# Fitting an antibody to a mycobacterial oxidoreductase

The starting design is an antibody Fv set against an SDR family NAD(P)-dependent oxidoreductase from Mycobacteroides abscessus. All structures and binding effects here are computed, and none has been tested experimentally.

Target: MRVNPSEPRLVVVTGAGSGIGRATAMRFAKRGAHVVVTDLDLDTAIETVDLILAMGRNASAVQLDVTDPAHWADVARYVSIEYGVPDVLVNNAGIALGGPFLKLTPADWDRLL

Starting design: VH: EVQLQESGPSLVKPSQTLSLTCSVTGDSVTSGHRSWIRKFPGNKLEYMGYIGASGYSLYHPSLKSRISITRDTSKNQYYLQLNSVTTEDTATYYCARGSLDYWGQGTSVTVSS VL: DIVLTQSPATLSVTPGDSVSLSCRASQSIYKGLHWYQQKSHESPRLLIKYANELLSGIPSRFSGSGSGTDFTLSINSVETEDFGMYFCQQAIVNLPTFGGGTKLEIK

Predicted structure:
Amino acid sequence: MRVNPSEPRLVVVTGAGSGIGRATAMRFAKRGAHVVVTDLDLDTAIETVDLILAMGRNASAVQLDVTDPAHWADVARYVSIEYGVPDVLVNNAGIALGGPFLKLTPADWDRLL
Amino acid sequence: EVQLQESGPSLVKPSQTLSLTCSVTGDSVTSGHRSWIRKFPGNKLEYMGYIGASGYSLYHPSLKSRISITRDTSKNQYYLQLNSVTTEDTATYYCARGSLDYWGQGTSVTVSS
Amino acid sequence: DIVLTQSPATLSVTPGDSVSLSCRASQSIYKGLHWYQQKSHESPRLLIKYANELLSGIPSRFSGSGSGTDFTLSINSVETEDFGMYFCQQAIVNLPTFGGGTKLEIK
Repeated sequence: MRVNPSEPRLVVVTGAGSGIGRATAMRFAKRGAHVVVTDLDLDTAIETVDLILAMGRNASAVQLDVTDPAHWADVARYVSIEYGVPDVLVNNAGIALGGPFLKLTPADWDRLL
Repeated sequence: EVQLQESGPSLVKPSQTLSLTCSVTGDSVTSGHRSWIRKFPGNKLEYMGYIGASGYSLYHPSLKSRISITRDTSKNQYYLQLNSVTTEDTATYYCARGSLDYWGQGTSVTVSS
Repeated sequence: DIVLTQSPATLSVTPGDSVSLSCRASQSIYKGLHWYQQKSHESPRLLIKYANELLSGIPSRFSGSGSGTDFTLSINSVETEDFGMYFCQQAIVNLPTFGGGTKLEIK
């Protein structure tokens, strides 16, 4: 077995309790990433985590209100302490509001900390 | 209306296995995750773990070595098994649905010689 | 683990008093805190989700406030049916933890 250093190892997905965000979280999990599944509703985030764990992959759930910068800071701190700096941040919740899909690099994530 | 009902022995001897059943009506045991919680003498609550909609179970780390949560979808039931009990496992045991908005009535279990 | 510390352990009041119950988290949980009531011989009842979201059917005399590490459950003009235990629960990660509870009792 081979580890690909360019493959994401830690991914955070917003709005991942259902729909496109859930599908995105599951796709990263299938690629071997630990996925931090976030949603405004923790229970729906837990449902996505359950699907990922059932595939034999790794995930955890964190409640996140994407409209609140202070909440982003708290989540970034929590994720950094528990898992480290994410390789990819997928802001799927912006798509649900009709805005462009936003991706953050590890450098962008560090700026939020 | 959603109802959850705990059943099982009220008295278990030390070193034995505690086995409890949660019977679910008005909802499917597979529609979301299903939890076990206990309340000790002195009113302290402990979240023990859950079984996810997919059938994957997740446990509190302090119980992981001796707990099992399983289900029977044909009976619409899920189960708690707690091995190697001691008097410190004396508590009221509750089943609850994953959002913890519906709880069973609780069943009192005493662990005593 | 995220530890929740509730204070006071017991609060003795007369019906009609207004009260505040405290829950403090060992680390910031933003607004990821739920409040439960448990009356004698009953199961816990969810009152408030996410610090300040009052559930349908819960009397408006209950309210929640706070963010970060410090949270408050307020009861404006306590009624006789309000006496019992109150628990906070963190709801930011998939395995919740509970506070030690506050007993609200008649003076």

Numbering is sequential along each chain. Antibody residues are marked heavy or light; unmarked residues belong to the target.

The heavy chain lies along the helix bearing I46, D50 and L53. Light CDR-L3 meets the strand at A61 and Q63, while CDR-L1 reaches loop residue D68 and a second helix at H71 and D74. Each mutant is made from the template, the best design so far, and compared with it.

## 1. Heavy A53->D, light Y30->Q, light N94->S

Heavy A53 hydrogen-bonds to D50 through its backbone, light Y30 touches D68 and H71, and light N94 rests on I46 and A61. What happens when all three are replaced?

Result: The mutant scores far below the template and has no reliable pose. An aspartate beside D50 may be repelled, though the changes cannot be separated.

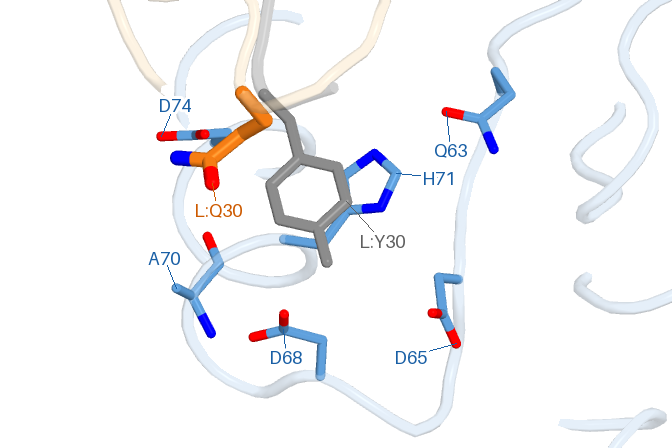
Light Y30->Q near D68, H71 and D74, laid onto the earlier pose, with the old side chain gray, the new orange and target residues blue. Each close-up shows one of several predicted models, with close polar atoms joined by dashes; the text goes by what most predictions agree on, which may be fewer bonds.

## 2. Heavy S54->M, light Y50->F, light A91->M, light N94->V

Heavy S54 hydrogen-bonds to D50, and light Y50 to the L42 backbone. Light A91 grazes L42 and Q63; light N94 touches I46 and A61. Do more hydrophobic residues suit these sites?

Result: The mutant is inferior by the score, and its placement is uncertain. Losing the hydrogen-bonding hydroxyls may contribute.

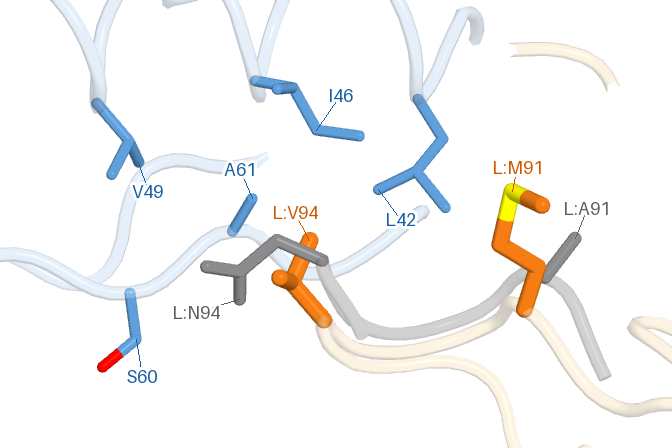
Light N94->V and light A91->M near L42, I46 and A61.

## 3. Light G32->N, light I92->Y, light N94->L

Light G32 has no lasting contact, light I92 pairs backbones with Q63, and light N94 touches I46 and A61. What does added bulk do?

Result: The mutant scores about level, so the template stays. Light N32 bonds to Q63 and light Y92 reaches D74, V75 and Y78. However, the backbone pairing, the A61 contact and light Y50's contacts disappear, so gains and losses may cancel.

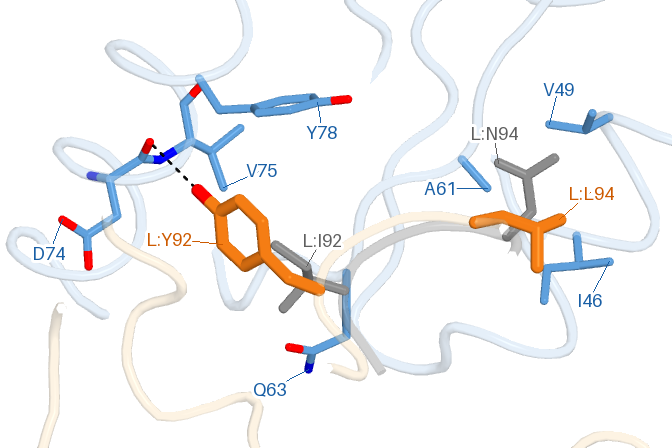
Light I92->Y and light N94->L near I46, Q63 and Y78.

## 4. Light N94->Q

Light N94, in CDR-L3, sits between helix residue I46 and strand residue A61. Does one extra methylene matter?

Result: The mutant is expected to be a stronger binder and becomes the template. Glutamine keeps both contacts, adds S60 and hydrogen-bonds to the A61 backbone. Its extra reach probably suits the strand edge.

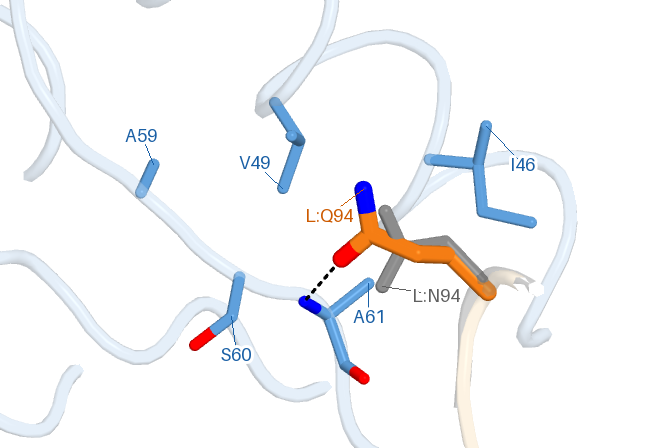
Light N94->Q beside I46, S60 and A61.

## 5. Heavy G32->R, heavy G52->R, light S28->A, light I92->V

Heavy G32 has no lasting contact and heavy G52 skims D50. Light S28 bonds to D74, and light I92 to the Q63 backbone. How do two arginines and two trimmed side chains fare?

Result: The mutant scores below the template. Heavy R32 forms a salt bridge with E47 and heavy R52 lies on D50 and L53, but the D74 bond goes and light V93 leaves Y78. Those losses may outweigh the favorable charge.

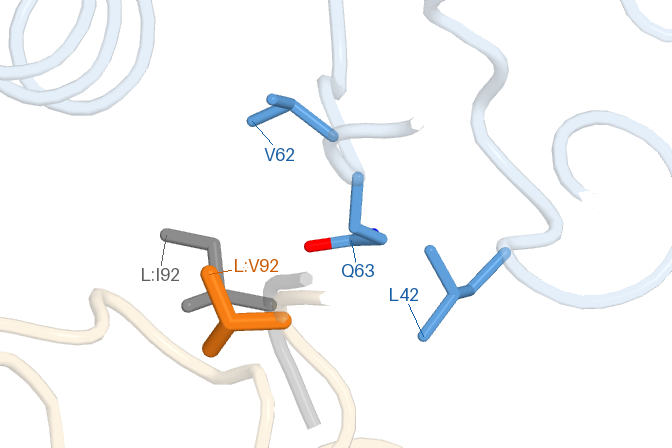
Light I92->V near V62 and Q63.

## 6. Heavy A53->K, heavy S54->A

In this template, heavy A53 only brushes D50, while heavy S54 bonds to it through backbone and side chain. What follows from changing this CDR-H2 pair?

Result: The mutant is superior by the score, and both changes carry forward. Heavy K53 forms a salt bridge with E47, heavy A54 touches D50 and L51, and both bond to D50 through their backbones. Charge pairing with this acidic helix plausibly repays the lost hydroxyl.

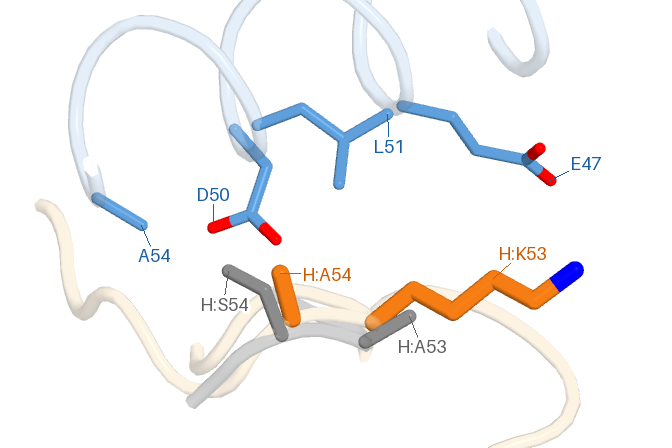
Heavy A53->K and heavy S54->A beside E47, D50 and L51.

## 7. Heavy L58->V, light G32->L, light I92->L

Heavy L58 and light G32 make no regular contact, and light I92 pairs with the Q63 backbone. How does this aliphatic set compare?

Result: It scores above the template and replaces it. Light L32 covers Q63 and H71, while light L92 keeps the pairing and adds V62 and Y78. Heavy V58 hardly reaches L53, so fuller packing between the strand and second helix is the likelier explanation.

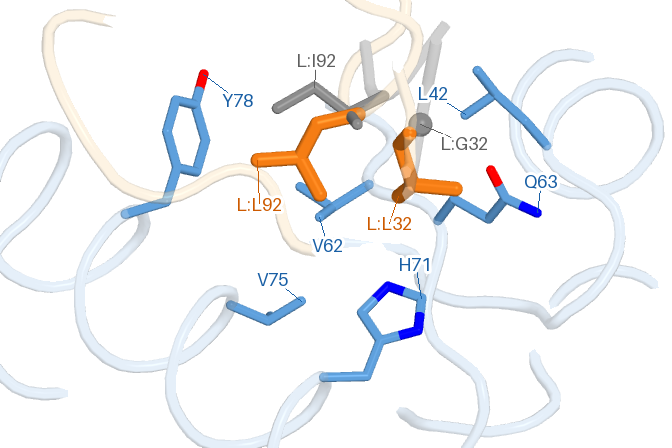
Light I92->L and light G32->L among V62, Q63, H71 and Y78.

## 8. Heavy R34->W, light S28->G, light Y30->N, light L55->V

Light S28 bonds to D74, and light Y30 spans D68, A70, H71 and D74. Heavy R34 and light L55 have no persistent target contact. What comes of shrinking CDR-L1's side chains alongside these other changes?

Result: The mutant is expected to be a stronger binder, and all four changes are kept. Light N30 preserves the D68 and D74 bonds and H71 packing, light G28 loses its bond, and the other two still make no lasting contact. The contacts do not explain the gain.

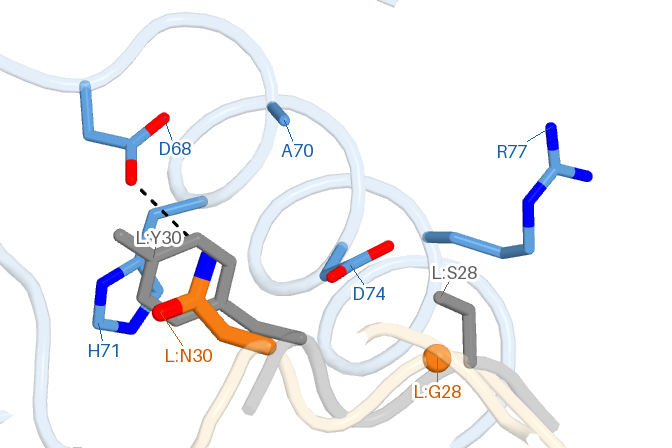
Light Y30->N and light S28->G near D68, H71 and D74.

## 9. Heavy K53->A, heavy A54->S, light Q94->Y

Heavy K53 pairs with E47, heavy A54 bonds to D50, and light Q94 touches I46, S60 and A61. How does the original CDR-H2 pair perform with an aromatic in CDR-L3?

Result: The mutant is inferior by the score. Heavy S54 regains its side-chain bond, but the salt bridge vanishes. Light Y94 reaches L42 while giving up S60 and the side-chain bond to A61. Either loss could be responsible.

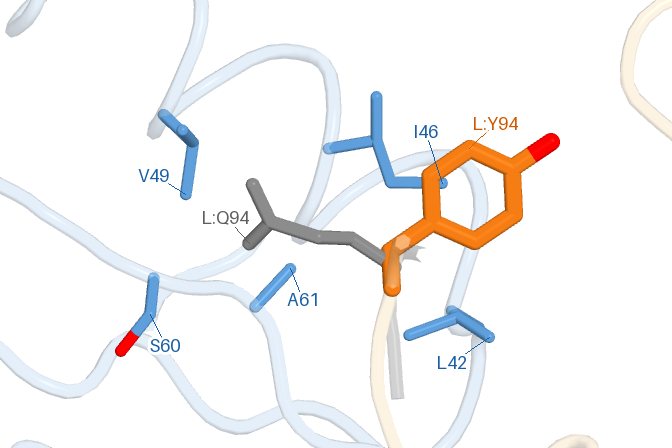
Light Q94->Y near L42, I46 and A61.

## 10. Heavy G52->N, heavy K53->I, light N30->D

Heavy G52 skims D50, heavy K53 pairs with E47, and light N30 bonds to D68 and D74. What is the net effect of these replacements?

Result: The mutant is expected to be a much weaker binder. Heavy N52 bonds to D50, but heavy I53 loses contact and light D30 puts negative charge beside D68 and D74. Repulsion probably compounds the missing salt bridge.

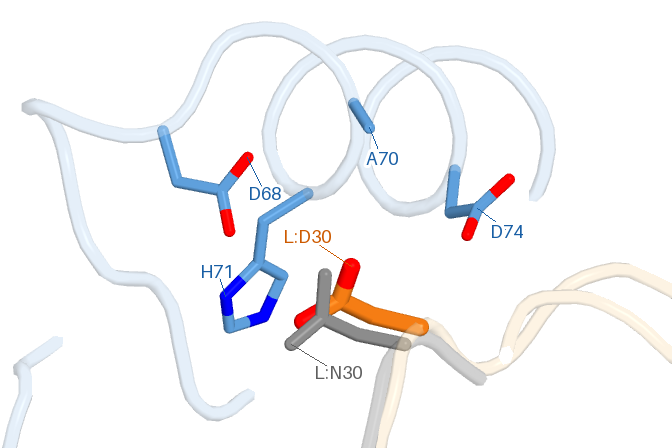
Light N30->D near D68, H71 and D74.

## 11. Heavy V29->I, light G28->S, light N52->S, light L92->F

Heavy V29 and light N52 lack regular contacts, light G28 grazes D74, and light L92 lies against V62 and Y78. Is there room for a ring?

Result: The score is essentially unchanged, and the template stands. Light F92 adds D74 and V75, and light S28 bonds to D74, but light Q94 leaves I46 and S60. The ring seems tolerated, with gains offset nearby.

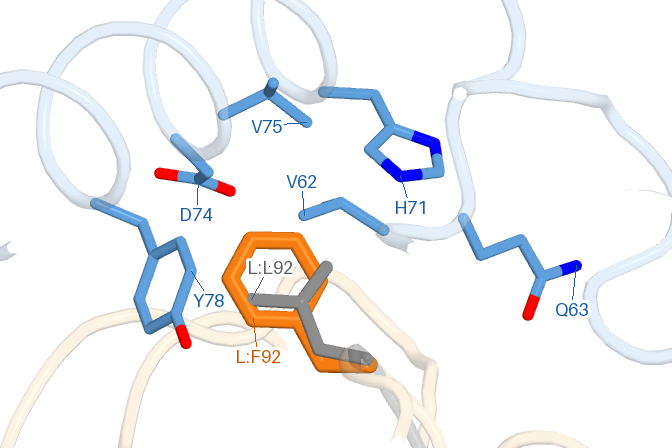
Light L92->F among V62, V75 and Y78.

## 12. Heavy G52->S, light N30->Q, light Y50->W, light A91->Y

Light N30 bonds to D68 and D74. Heavy G52 only brushes D50, light Y50 Q63, and light A91 both L42 and Q63. What does enlarging all four do?

Result: The mutant scores far below the template. Heavy S52 bonds to D50 and light Y91 to D43, yet light Q30 leaves D68, light W50 has no lasting contact, and heavy H33 comes off I46. The bulk may disturb the fit.

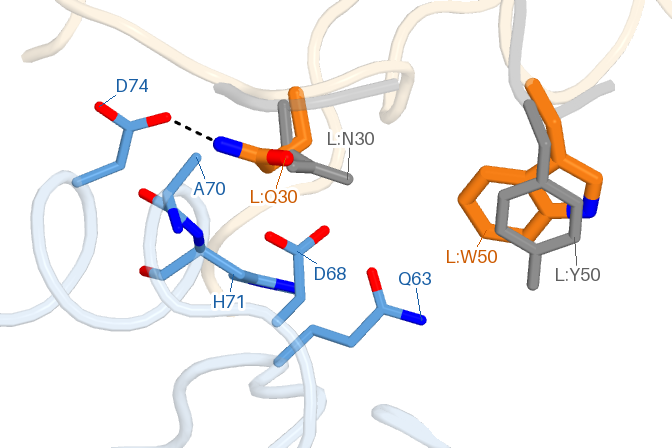
Light N30->Q and light Y50->W near Q63, D68 and D74.

## 13. Heavy A54->K, heavy S57->V, heavy V58->T, heavy S99->Y

Heavy A54 bonds to D50 through its backbone, heavy S57 and heavy V58 skim L53, and heavy S99 in CDR-H3 has no regular contact. How does a second lysine fare in this company?

Result: The mutant is greatly inferior by the score. Heavy K54 touches L51, finds no salt bridge and loses the D50 bond, while heavy Y99 meets D43. The lost bond is a plausible cause, though not isolated.

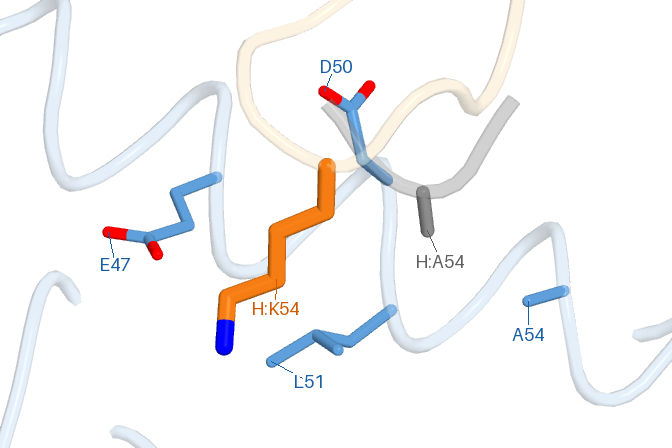
Heavy A54->K near D50 and L51.

## 14. Heavy H33->Y, heavy K53->I, light G28->S, light L32->S

Heavy H33 rests on I46, heavy K53 pairs with E47, light G28 grazes D74, and light L32 covers Q63. What happens with three hydroxyls and an isoleucine?

Result: A much weaker binder is expected. The hydroxyls bond to D43, D74 and Q63, and heavy I53 lies against the helix. These apparently cannot replace the salt bridge and the lost strand packing at S60 and V62.

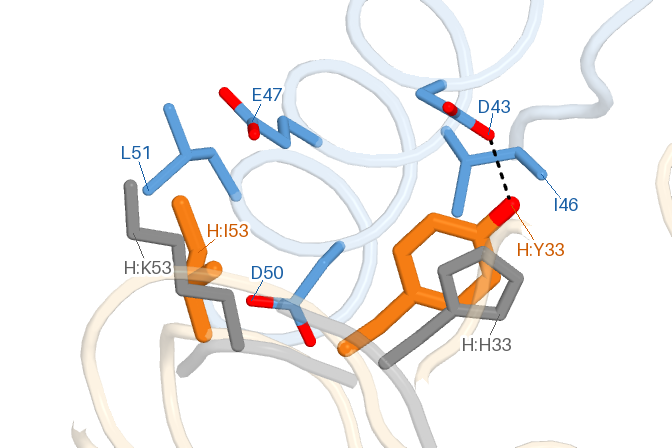
Heavy K53->I and heavy H33->Y near D43, I46 and E47.

## 15. Heavy G55->E, heavy Y56->N

Heavy G55 brushes D50, and heavy Y56 lies on the target's L53 and A54. How sensitive is this stretch of CDR-H2?

Result: The mutant scores on a par with the template, which stays. Heavy N56 keeps both contacts and heavy E55 makes none consistently, suggesting that the ring is dispensable and the acid stays clear.

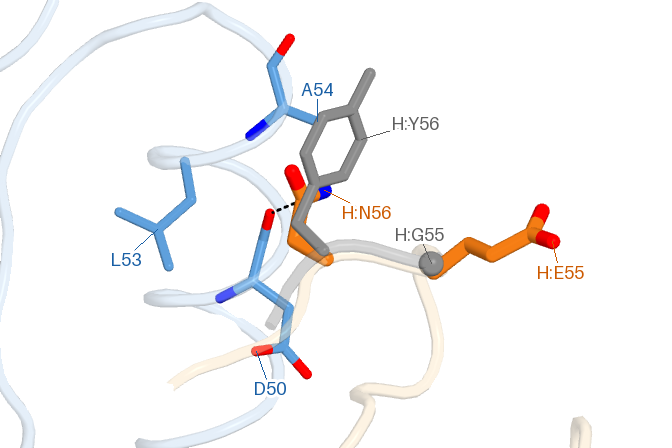
Heavy Y56->N and heavy G55->E near the target's D50, L53 and A54.

## 16. Light G28->R

Light G28 scarcely reaches D74. What does a positive charge here do?

Result: The score hardly moves, and the change is not kept. Arginine forms a salt bridge with D74 but also approaches R77, so attraction and repulsion may balance.

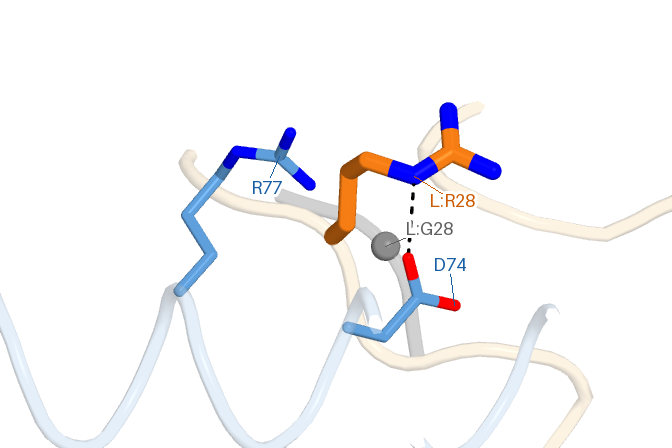
Light G28->R beside D74 and R77.

## 17. Light G28->S, light N30->Y, light Q94->N

Light G28 grazes D74, light N30 touches D68, H71 and D74, and light Q94 spans I46, S60 and A61. How do the starting residues compare now?

Result: The mutant scores below the template despite more CDR-L1 contact with A70 and D74. Light N94 bonds to A61 but misses S60. This fits the advantage of glutamine in mutant 4, although the other changes may contribute.

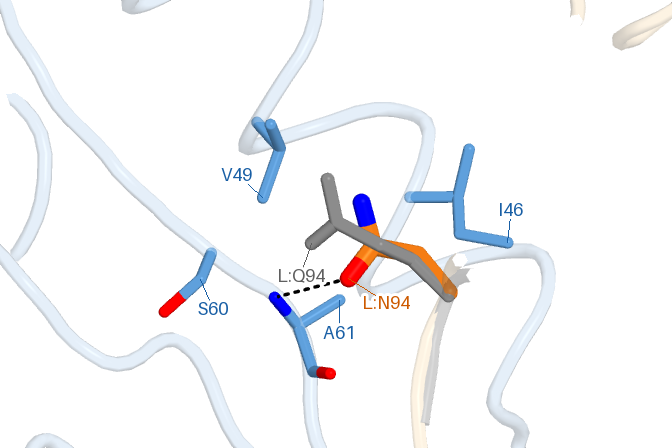
Light Q94->N near I46, S60 and A61.

## 18. Heavy K53->E, heavy G55->V, light L32->I, light Y50->V

Heavy K53 pairs with E47 and heavy G55 skims D50. Light L32 covers Q63, which light Y50 only brushes. What follows from a charge reversal and three branched side chains?

Result: The mutant is far inferior by the score and adopts a different pose. Heavy E53 pairs with R77, light I32 moves to the target's H34, and light V50 loses contact. Repulsion from E47 and D50 may drive the move.

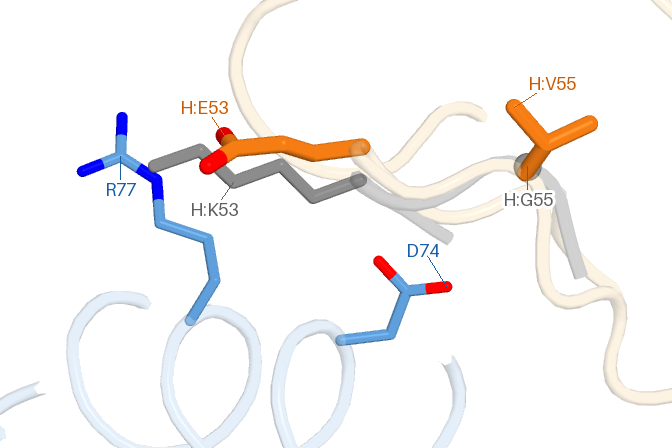
Heavy K53->E and heavy G55->V near D74 and R77, with the old binder laid onto the new pose.

## What this target wants

Mutant 8 is the best overall, scoring far above the start with a confidently predicted interface. It combines the changes from mutants 4, 6, 7 and 8.

Final design: VH: EVQLQESGPSLVKPSQTLSLTCSVTGDSVTSGHWSWIRKFPGNKLEYMGYIGKAGYSVYHPSLKSRISITRDTSKNQYYLQLNSVTTEDTATYYCARGSLDYWGQGTSVTVSS VL: DIVLTQSPATLSVTPGDSVSLSCRASQGINKLLHWYQQKSHESPRLLIKYANELVSGIPSRFSGSGSGTDFTLSINSVETEDFGMYFCQQALVQLPTFGGGTKLEIK

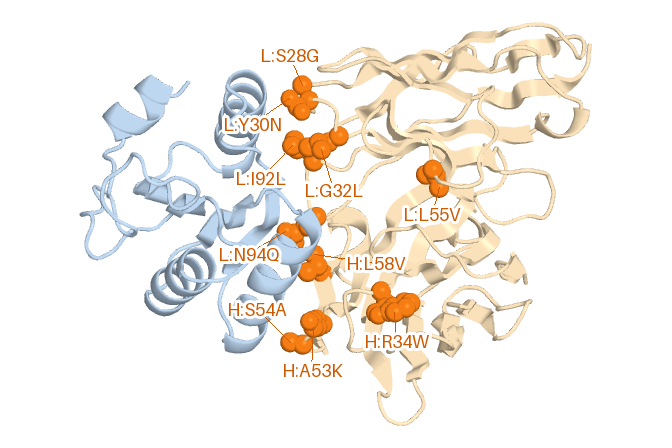
The final complex, with the target pale blue, the binder pale orange and side chains that differ from the start as orange spheres.

Along the first helix, the predictions favor lysine at heavy 53 facing E47 and a small residue at heavy 54 whose backbone bonds to D50, with heavy H33 and heavy Y50 resting on I46. At the strand they favor glutamine at light 94, the only gain traced to a single change. Leucines at light 32 and light 92, together with light V93, supply hydrophobic packing over V62, Q63 and Y78. Neutral asparagine at light 30 suits the acidic patch of D68 and D74.

The predictions argue against acids at heavy 53 or light 30 and against enlarging heavy 52 or light 91, although these were tried only in combination. Extra hydrogen bonds or salt bridges appear to offer little when they cost existing packing or bring like charges together.